# An antibody Fv modelled against a chitin-binding type-3 domain

## The starting design and its pose

The starting design was an antibody Fv of 220 residues, directed at a chitin-binding type-3 domain-containing protein, possibly represented here by a single domain. All structures and all effects on binding described below were computed, not measured.

Target: MLYVGSTYPSNVAVGSKNAKAVFRGSTPQWAPPWQAGVRYTTGDIVRNNSGFYRCIADHNATSLEEPGIAGKTSWRYRWQTI

Starting Fv: VH: DVQLQESGPSLVKPSQTLSLTCSVTGDSIDLEGVSWIRKFPGNRLEYMGFVSDDDFKYYNPSLKSRISITRDTSKNQYYLDLNSVTTEDTATYYCANLELEYWGQGTLVTVSA VL: DIVLTQSPATLSVTPGNSVSLSCRASQSVSNDLHWYQQKSHESPRLLIKYASQSVSGIPSRFSGSGSGTDFTLSINSVETEDFGMYFCQQSRRPPPTFGGGTKLEIK

A model of the two together, with the target as the first chain:
Amino acid sequence: MLYVGSTYPSNVAVGSKNAKAVFRGSTPQWAPPWQAGVRYTTGDIVRNNSGFYRCIADHNATSLEEPGIAGKTSWRYRWQTI
Amino acid sequence: DVQLQESGPSLVKPSQTLSLTCSVTGDSIDLEGVSWIRKFPGNRLEYMGFVSDDDFKYYNPSLKSRISITRDTSKNQYYLDLNSVTTEDTATYYCANLELEYWGQGTLVTVSA
Amino acid sequence: DIVLTQSPATLSVTPGNSVSLSCRASQSVSNDLHWYQQKSHESPRLLIKYASQSVSGIPSRFSGSGSGTDFTLSINSVETEDFGMYFCQQSRRPPPTFGGGTKLEIK
């Protein structure tokens, strides 16, 4: 994963543009942290805890769909593990 | 103690819309939404879809645009509509929570001319 | 869709003996595999979740094992109340799918 010191950055920029994700080959290294209340669209990539996820259905994020929550499967309809 | 109960007609004619209601009662709480599942003659189970309490909907691609799942939070009721039914839609229909831990009793719907 | 293949289709057993039921997935489901019992005229009853996790209220004679594509439900010392249908179900990839079932019947 990509860190600045001990901090996982909330944003990464390349010149004047914010990156949507950072990969090393096919392995994700950074993505914006998942947040409730954010509108996600298909293709958006997020990090949550130690996992990376790609949005597979347009939605407004709530706690019902937090990606990667153990013991829940409802988030798998909105997020795919990458 | 969560209880789910399916209700609706037991007989539907071909080409009509099958409409069912799932009523949720009890002290226990966090269903987070309701799923619909059906069991065909011959013991084949099919997951149909769900609506979550944040209004996200998922439909099995096998049912495409024939299915609609909706809810009325003021009544703790969830609805299944299946359009243009044929005899192949004859099944026992169940509602359940999203994680499929709590199931209703099921209701047999026969599609026959 | 992920296909779950259950075997055998029917399993005849004398009460008191132990049995194992098989569920095989067409692709890996990790541990996202669950087991249900369904008796005549009843709704499905969750027995085992996430391949091997116990469910409150389920007798300890029911246990599950496996991961990936090959899963087993074990019933130690079958009781007469255990006869009925058993289904596996995967929650790894939408749509959730069920196996064709194994009928457990008295020998």

Residues are numbered sequentially along each chain, not by an antibody scheme. H: and L: mark the heavy and light chains, and target residues have no prefix.

The Fv sat over the target's Gly71 to Arg78 stretch and a neighbouring loop. H:Phe50, H:Phe56, H:Tyr58, L:Pro94 and L:Pro96 surrounded Tyr77, while H:Glu99 hydrogen-bonded to Thr73. Salt bridges joined H:Glu32 to Lys72, H:Asp54 to Arg78 and L:Asp32 to Arg76. Each step was made on, and compared with, the best design so far, called the template.

## Around Gly71, Lys72 and Thr73

Step 1 changed L:Tyr50 to Phe in CDR-L2, which was expected to help binding. The tyrosine had rested on Gly71 and hydrogen-bonded to its backbone. Phenylalanine gave up that bond but lay across Gly71, Lys72 and Thr73, suggesting that a ring without a hydroxyl could settle more fully against this surface. Elsewhere, H:Tyr47 met Tyr77, H:Leu98 met Ser74 and H:Glu99 gained a hydrogen bond to Ser74, although H:Phe56 left Tyr77. This variant became the template.

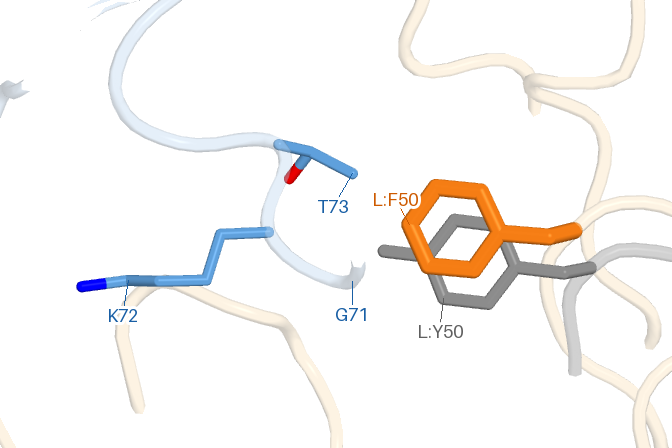
L:Tyr50 to Phe beside Gly71, Lys72 and Thr73, with the old side chain in gray, the new one in orange and target residues in blue. Here and below, any dashes link polar atoms that lie close in one sampled model; only those that persist from model to model count as bonds in the text.

Step 2 combined H:Glu32 to Ser, L:Ser91 to Leu and L:Arg93 to Gly, and was expected to hurt severely. The variant could not be placed reliably on the target. Serine could not reproduce the glutamate's salt bridge to Lys72, and leucine added bulk where L:Ser91 met Thr73, whereas L:Arg93 had only grazed Gln80. No single replacement could be blamed, and the template was kept.

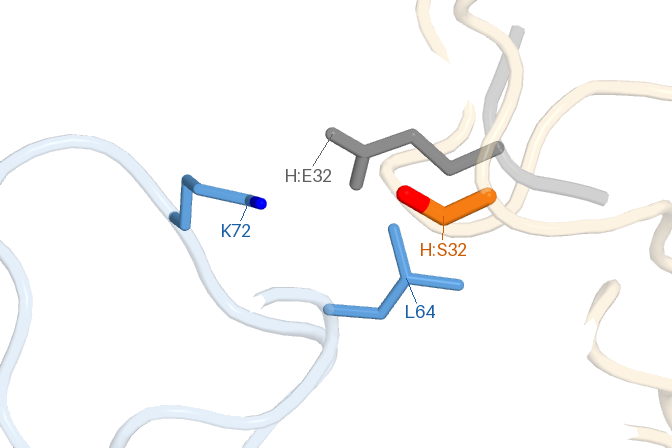
H:Glu32 to Ser near Leu64 and Lys72, with the variant laid onto the template's pose.

## The Leu64 loop, Arg76, Tyr77 and Arg78

In step 3, H:Asp54 to Ser in CDR-H2 was expected to hurt. The aspartate had hydrogen-bonded to Thr62, lain against Thr62 and Leu64, and paired with Arg78. Serine instead bonded to Glu65, and H:Phe56 returned to Tyr77. These gains apparently did not make up for the lost contacts and charge pairing.

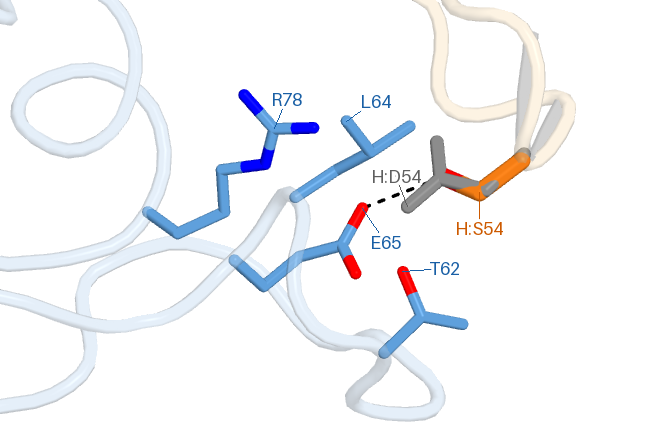
H:Asp54 to Ser among Thr62, Leu64, Glu65 and Arg78.

Step 4 brought together H:Asp53 to Gly, H:Tyr58 to Leu and L:Pro94 to Ala, a set also expected to hurt. H:Gly53 remained marginal to Leu64, and the new leucine and alanine both still touched Tyr77. However, the alanine lacked the proline's contact with Arg76, and H:Tyr47 left Tyr77, while H:Ser52 gained a hydrogen bond to Arg78. Looser packing or more flexible loops may have contributed.

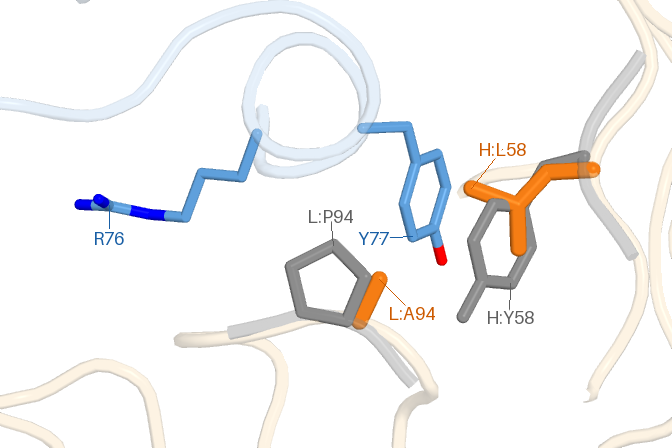
L:Pro94 to Ala and H:Tyr58 to Leu beside Arg76 and Tyr77.

H:Asp54 to Glu, in step 5, was expected to hurt greatly despite conserving the charge. Glutamate kept the contact with Leu64 but lost Thr62 and the salt bridge to Arg78, and its carboxylate lay near the similarly charged Glu65. One extra methylene seemed enough to carry the charge away from its partner.

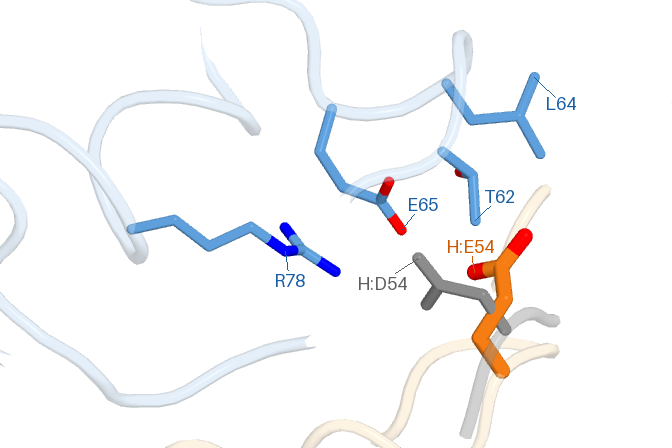
H:Asp54 to Glu with Thr62, Leu64, Glu65 and Arg78.

Step 6 made three replacements, H:Tyr58 to Phe, L:Asp32 to Glu and L:Ser91 to Lys, which together were expected to hurt. Phenylalanine stayed on Tyr77, glutamate preserved the salt bridge to Arg76, and lysine hydrogen-bonded to Thr73 where serine had simply rested. H:Ser52 gained a bond to Arg78 and H:Phe56 reached Tyr77, but H:Tyr47 lost Tyr77, H:Leu98 lost Ser74, and H:Glu99 lost its bond to the Ser74 backbone. The cost may therefore have come from small shifts away from the replaced sites.

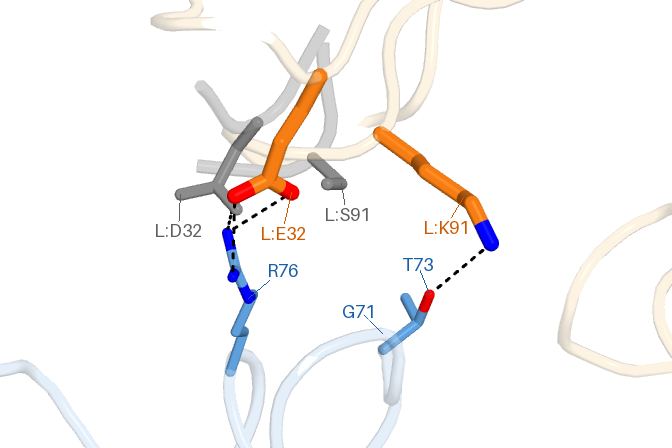
L:Ser91 to Lys and L:Asp32 to Glu near Gly71, Thr73 and Arg76.

For step 7, with H:Tyr58 to Glu, L:Asp32 to Glu and L:Arg92 to Ser, the expectation was that binding would be badly hurt. No dependable pose emerged. A charge had replaced a ring beside Tyr77, and both the salt-bridging aspartate and the arginine lying against Arg76 had been altered. Removing that arginine's like charge was not enough to offset whatever did the damage.

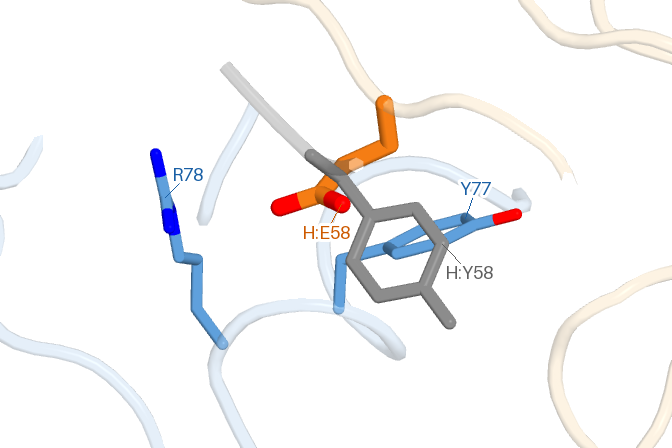
H:Tyr58 to Glu shown with Tyr77 and Arg78.

Step 8 joined H:Asp54 to Val, H:Tyr58 to Leu and H:Glu99 to Gly, and was expected to hurt heavily. Its placement on the target was uncertain. Valine could not pair with Arg78, and glycine had no side chain to bond with Thr73 and Ser74. Losing both carboxylates was a plausible cause, although the change beside Tyr77 could not be separated from them.

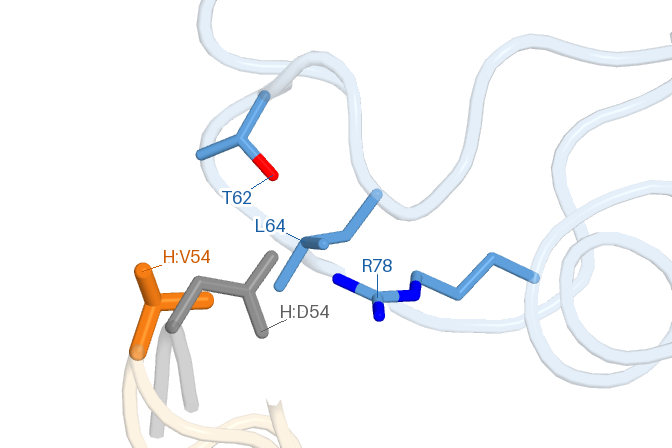
H:Asp54 to Val near Thr62, Leu64 and Arg78, with the variant superimposed on the template's pose.

In step 9, H:Glu32 to Trp, L:Asp32 to Tyr and L:Pro94 to Trp were together expected to hurt severely. Again the complex had no trustworthy arrangement. Aromatic rings had replaced the acidic partners of Lys72 and Arg76, and a large indole stood where proline had fitted against Arg76 and Tyr77. Lost charge pairing, crowding or both could have been responsible.

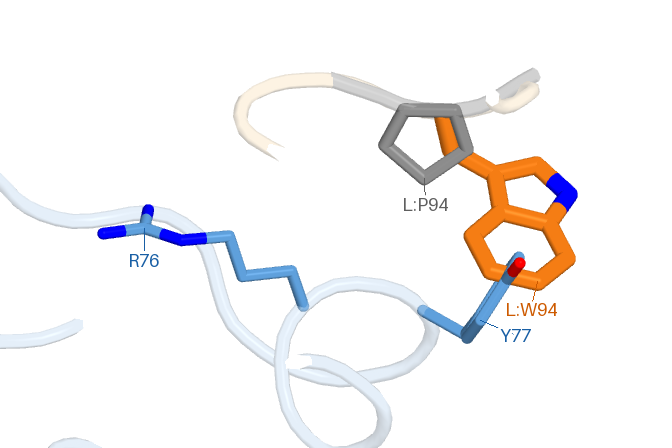
L:Pro94 to Trp beside Arg76 and Tyr77, with the variant laid onto the template's pose.

Step 10 introduced H:Asp54 to Asn, H:Leu98 to Asn and L:Asp32 to Ile, and was expected to hurt by a wide margin. H:Asn54 stayed on Leu64 but bonded to Glu65 in place of Thr62 and Arg78. H:Asn98 did not hold the leucine's contact with Ser74, and L:Ile32 leaned on Arg76 without balancing its charge. H:Phe56 regained Tyr77, but leaving both target arginines without their salt bridges probably mattered more.

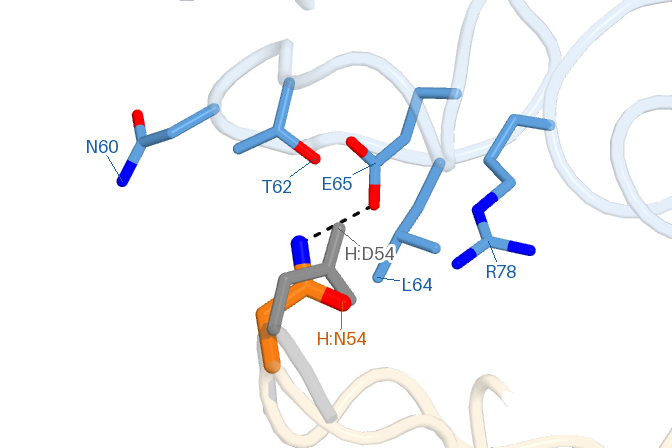
H:Asp54 to Asn among Asn60, Thr62, Leu64, Glu65 and Arg78.

The replacements of step 11 were H:Ser52 to Thr, H:Phe56 to Leu and H:Leu98 to His, and they were expected to hurt greatly. The variant found no convincing position. In the template, H:Phe56 had covered Ala57, His59 and Arg78, H:Ser52 had skimmed Leu64 and Arg78, and H:Leu98 had touched Ser74. Leucine may have been a poor substitute for the flat ring, but that change was not tested alone.

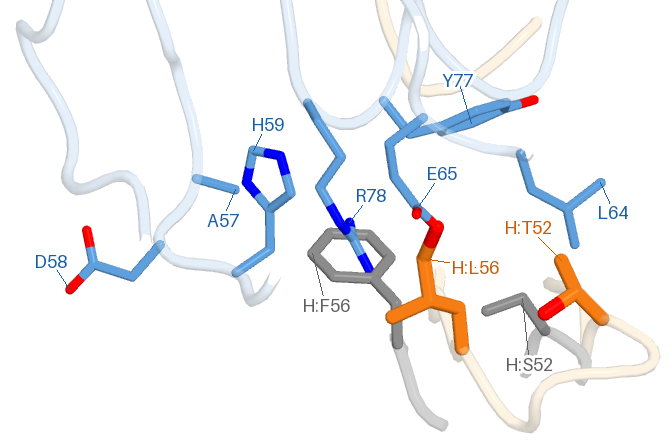
H:Phe56 to Leu and H:Ser52 to Thr with Ala57, Asp58, His59, Leu64, Glu65, Tyr77 and Arg78.

Step 12, H:Tyr58 to Ser, was expected to leave binding about the same, and the template was retained. The tyrosine had lain against Tyr77, which serine scarcely reached. This ring thus appeared dispensable, perhaps because other residues still enclosed Tyr77. The result also cautioned against blaming the loss of this ring for steps 4, 7 and 8.

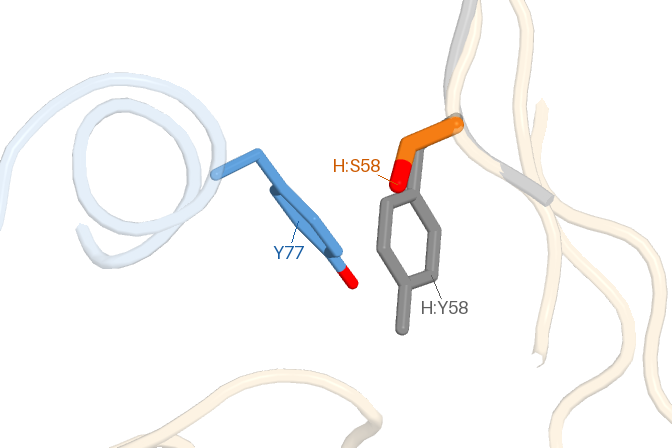
H:Tyr58 to Ser beside Tyr77.

## CDR-H3 and the margins of the site

H:Glu99 to Tyr, the sole replacement in step 13, was expected to hurt severely. No reliable pose was obtained. The glutamate had lain against Lys72 and Thr73 and accepted hydrogen bonds from the backbone and side chains of Thr73 and Ser74. A bulky, neutral phenol presumably could not reproduce this network, a reading consistent with the glycine in step 8.

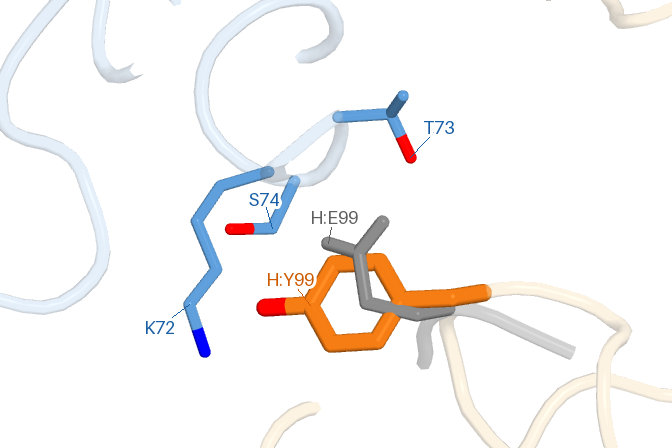
H:Glu99 to Tyr near Lys72, Thr73 and Ser74.

Step 14 comprised H:Ser52 to Gly, H:Leu98 to Tyr and L:Pro96 to Tyr, and was expected to hurt heavily. The Fv could not be positioned with confidence. Large rings had replaced the leucine against Ser74 and the proline against Tyr77, so crowding was a possible cause. The serine had made only glancing contact with Leu64 and Arg78.

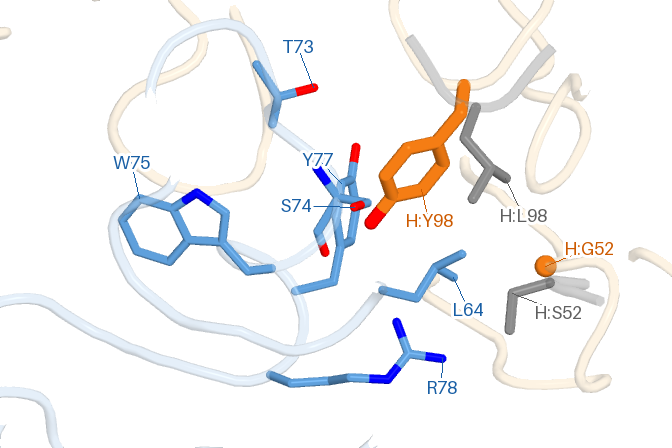
H:Leu98 to Tyr and H:Ser52 to Gly with Leu64, Thr73, Ser74, Trp75, Tyr77 and Arg78.

In step 15, H:Asp53 to Ile, H:Leu98 to Gly and L:Arg92 to Trp were together expected to help. Isoleucine settled against Leu64, which the aspartate had hardly reached. Tryptophan kept the contact with Arg76, removed the like charge beside it and extended to Thr81. Glycine only brushed Thr73 and Ser74, so the leucine's packing was evidently not essential. H:Phe56 regained Tyr77 and L:Arg93 met Gln80, while H:Glu32 ceased to rest on Leu64 and H:Asp54 on Thr62. Added nonpolar contact and reduced repulsion could explain the gain, though no replacement was isolated. This variant became the template.

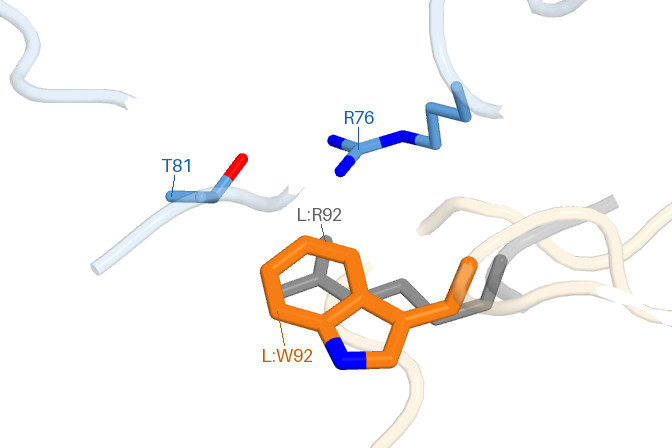
L:Arg92 to Trp beside Arg76 and Thr81.

## The resulting interface

The design from step 15 was the best overall, carrying L:Tyr50 to Phe, H:Asp53 to Ile, H:Leu98 to Gly and L:Arg92 to Trp. It was predicted to bind far better than the starting design, with moderate confidence in the modelled interface.

Final Fv: VH: DVQLQESGPSLVKPSQTLSLTCSVTGDSIDLEGVSWIRKFPGNRLEYMGFVSIDDFKYYNPSLKSRISITRDTSKNQYYLDLNSVTTEDTATYYCANGELEYWGQGTLVTVSA VL: DIVLTQSPATLSVTPGNSVSLSCRASQSVSNDLHWYQQKSHESPRLLIKFASQSVSGIPSRFSGSGSGTDFTLSINSVETEDFGMYFCQQSWRPPPTFGGGTKLEIK

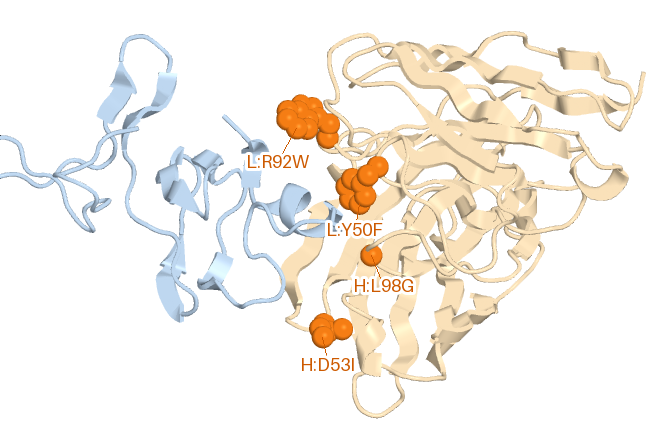
The whole final complex, with the target in pale blue, the Fv in pale orange and side chains that differ from the start as orange spheres.

## What the predictions favored

The predictions most clearly favored two acidic side chains: glutamate at H:99 to bond with Thr73 and Ser74, and aspartate at H:54 to pair with Arg78. The latter was preferred to both serine and glutamate, even though it too lay near Glu65 in the final complex. L:Asp32 remained paired with Arg76, although it was only ever varied in combination.

Around these polar anchors, the predictions favored nonpolar surfaces. Phenylalanine at L:50 suited Gly71 to Thr73 and, as part of one combined change, isoleucine at H:53 suited Leu64 and tryptophan at L:92 suited Arg76 and Thr81. Tyr77 stayed enclosed by H:Tyr47, H:Phe50, H:Phe56, L:Pro94 and L:Pro96, while the neighbouring ring at H:58 could be spared.

The changes to avoid were removing or lengthening the carboxylate at H:54 and putting a ring at H:99. On weaker evidence from combined replacements, the predictions also disfavored uncharged residues at H:32 and L:32, larger side chains at L:91, L:94 and L:96, and loss of the ring at H:56.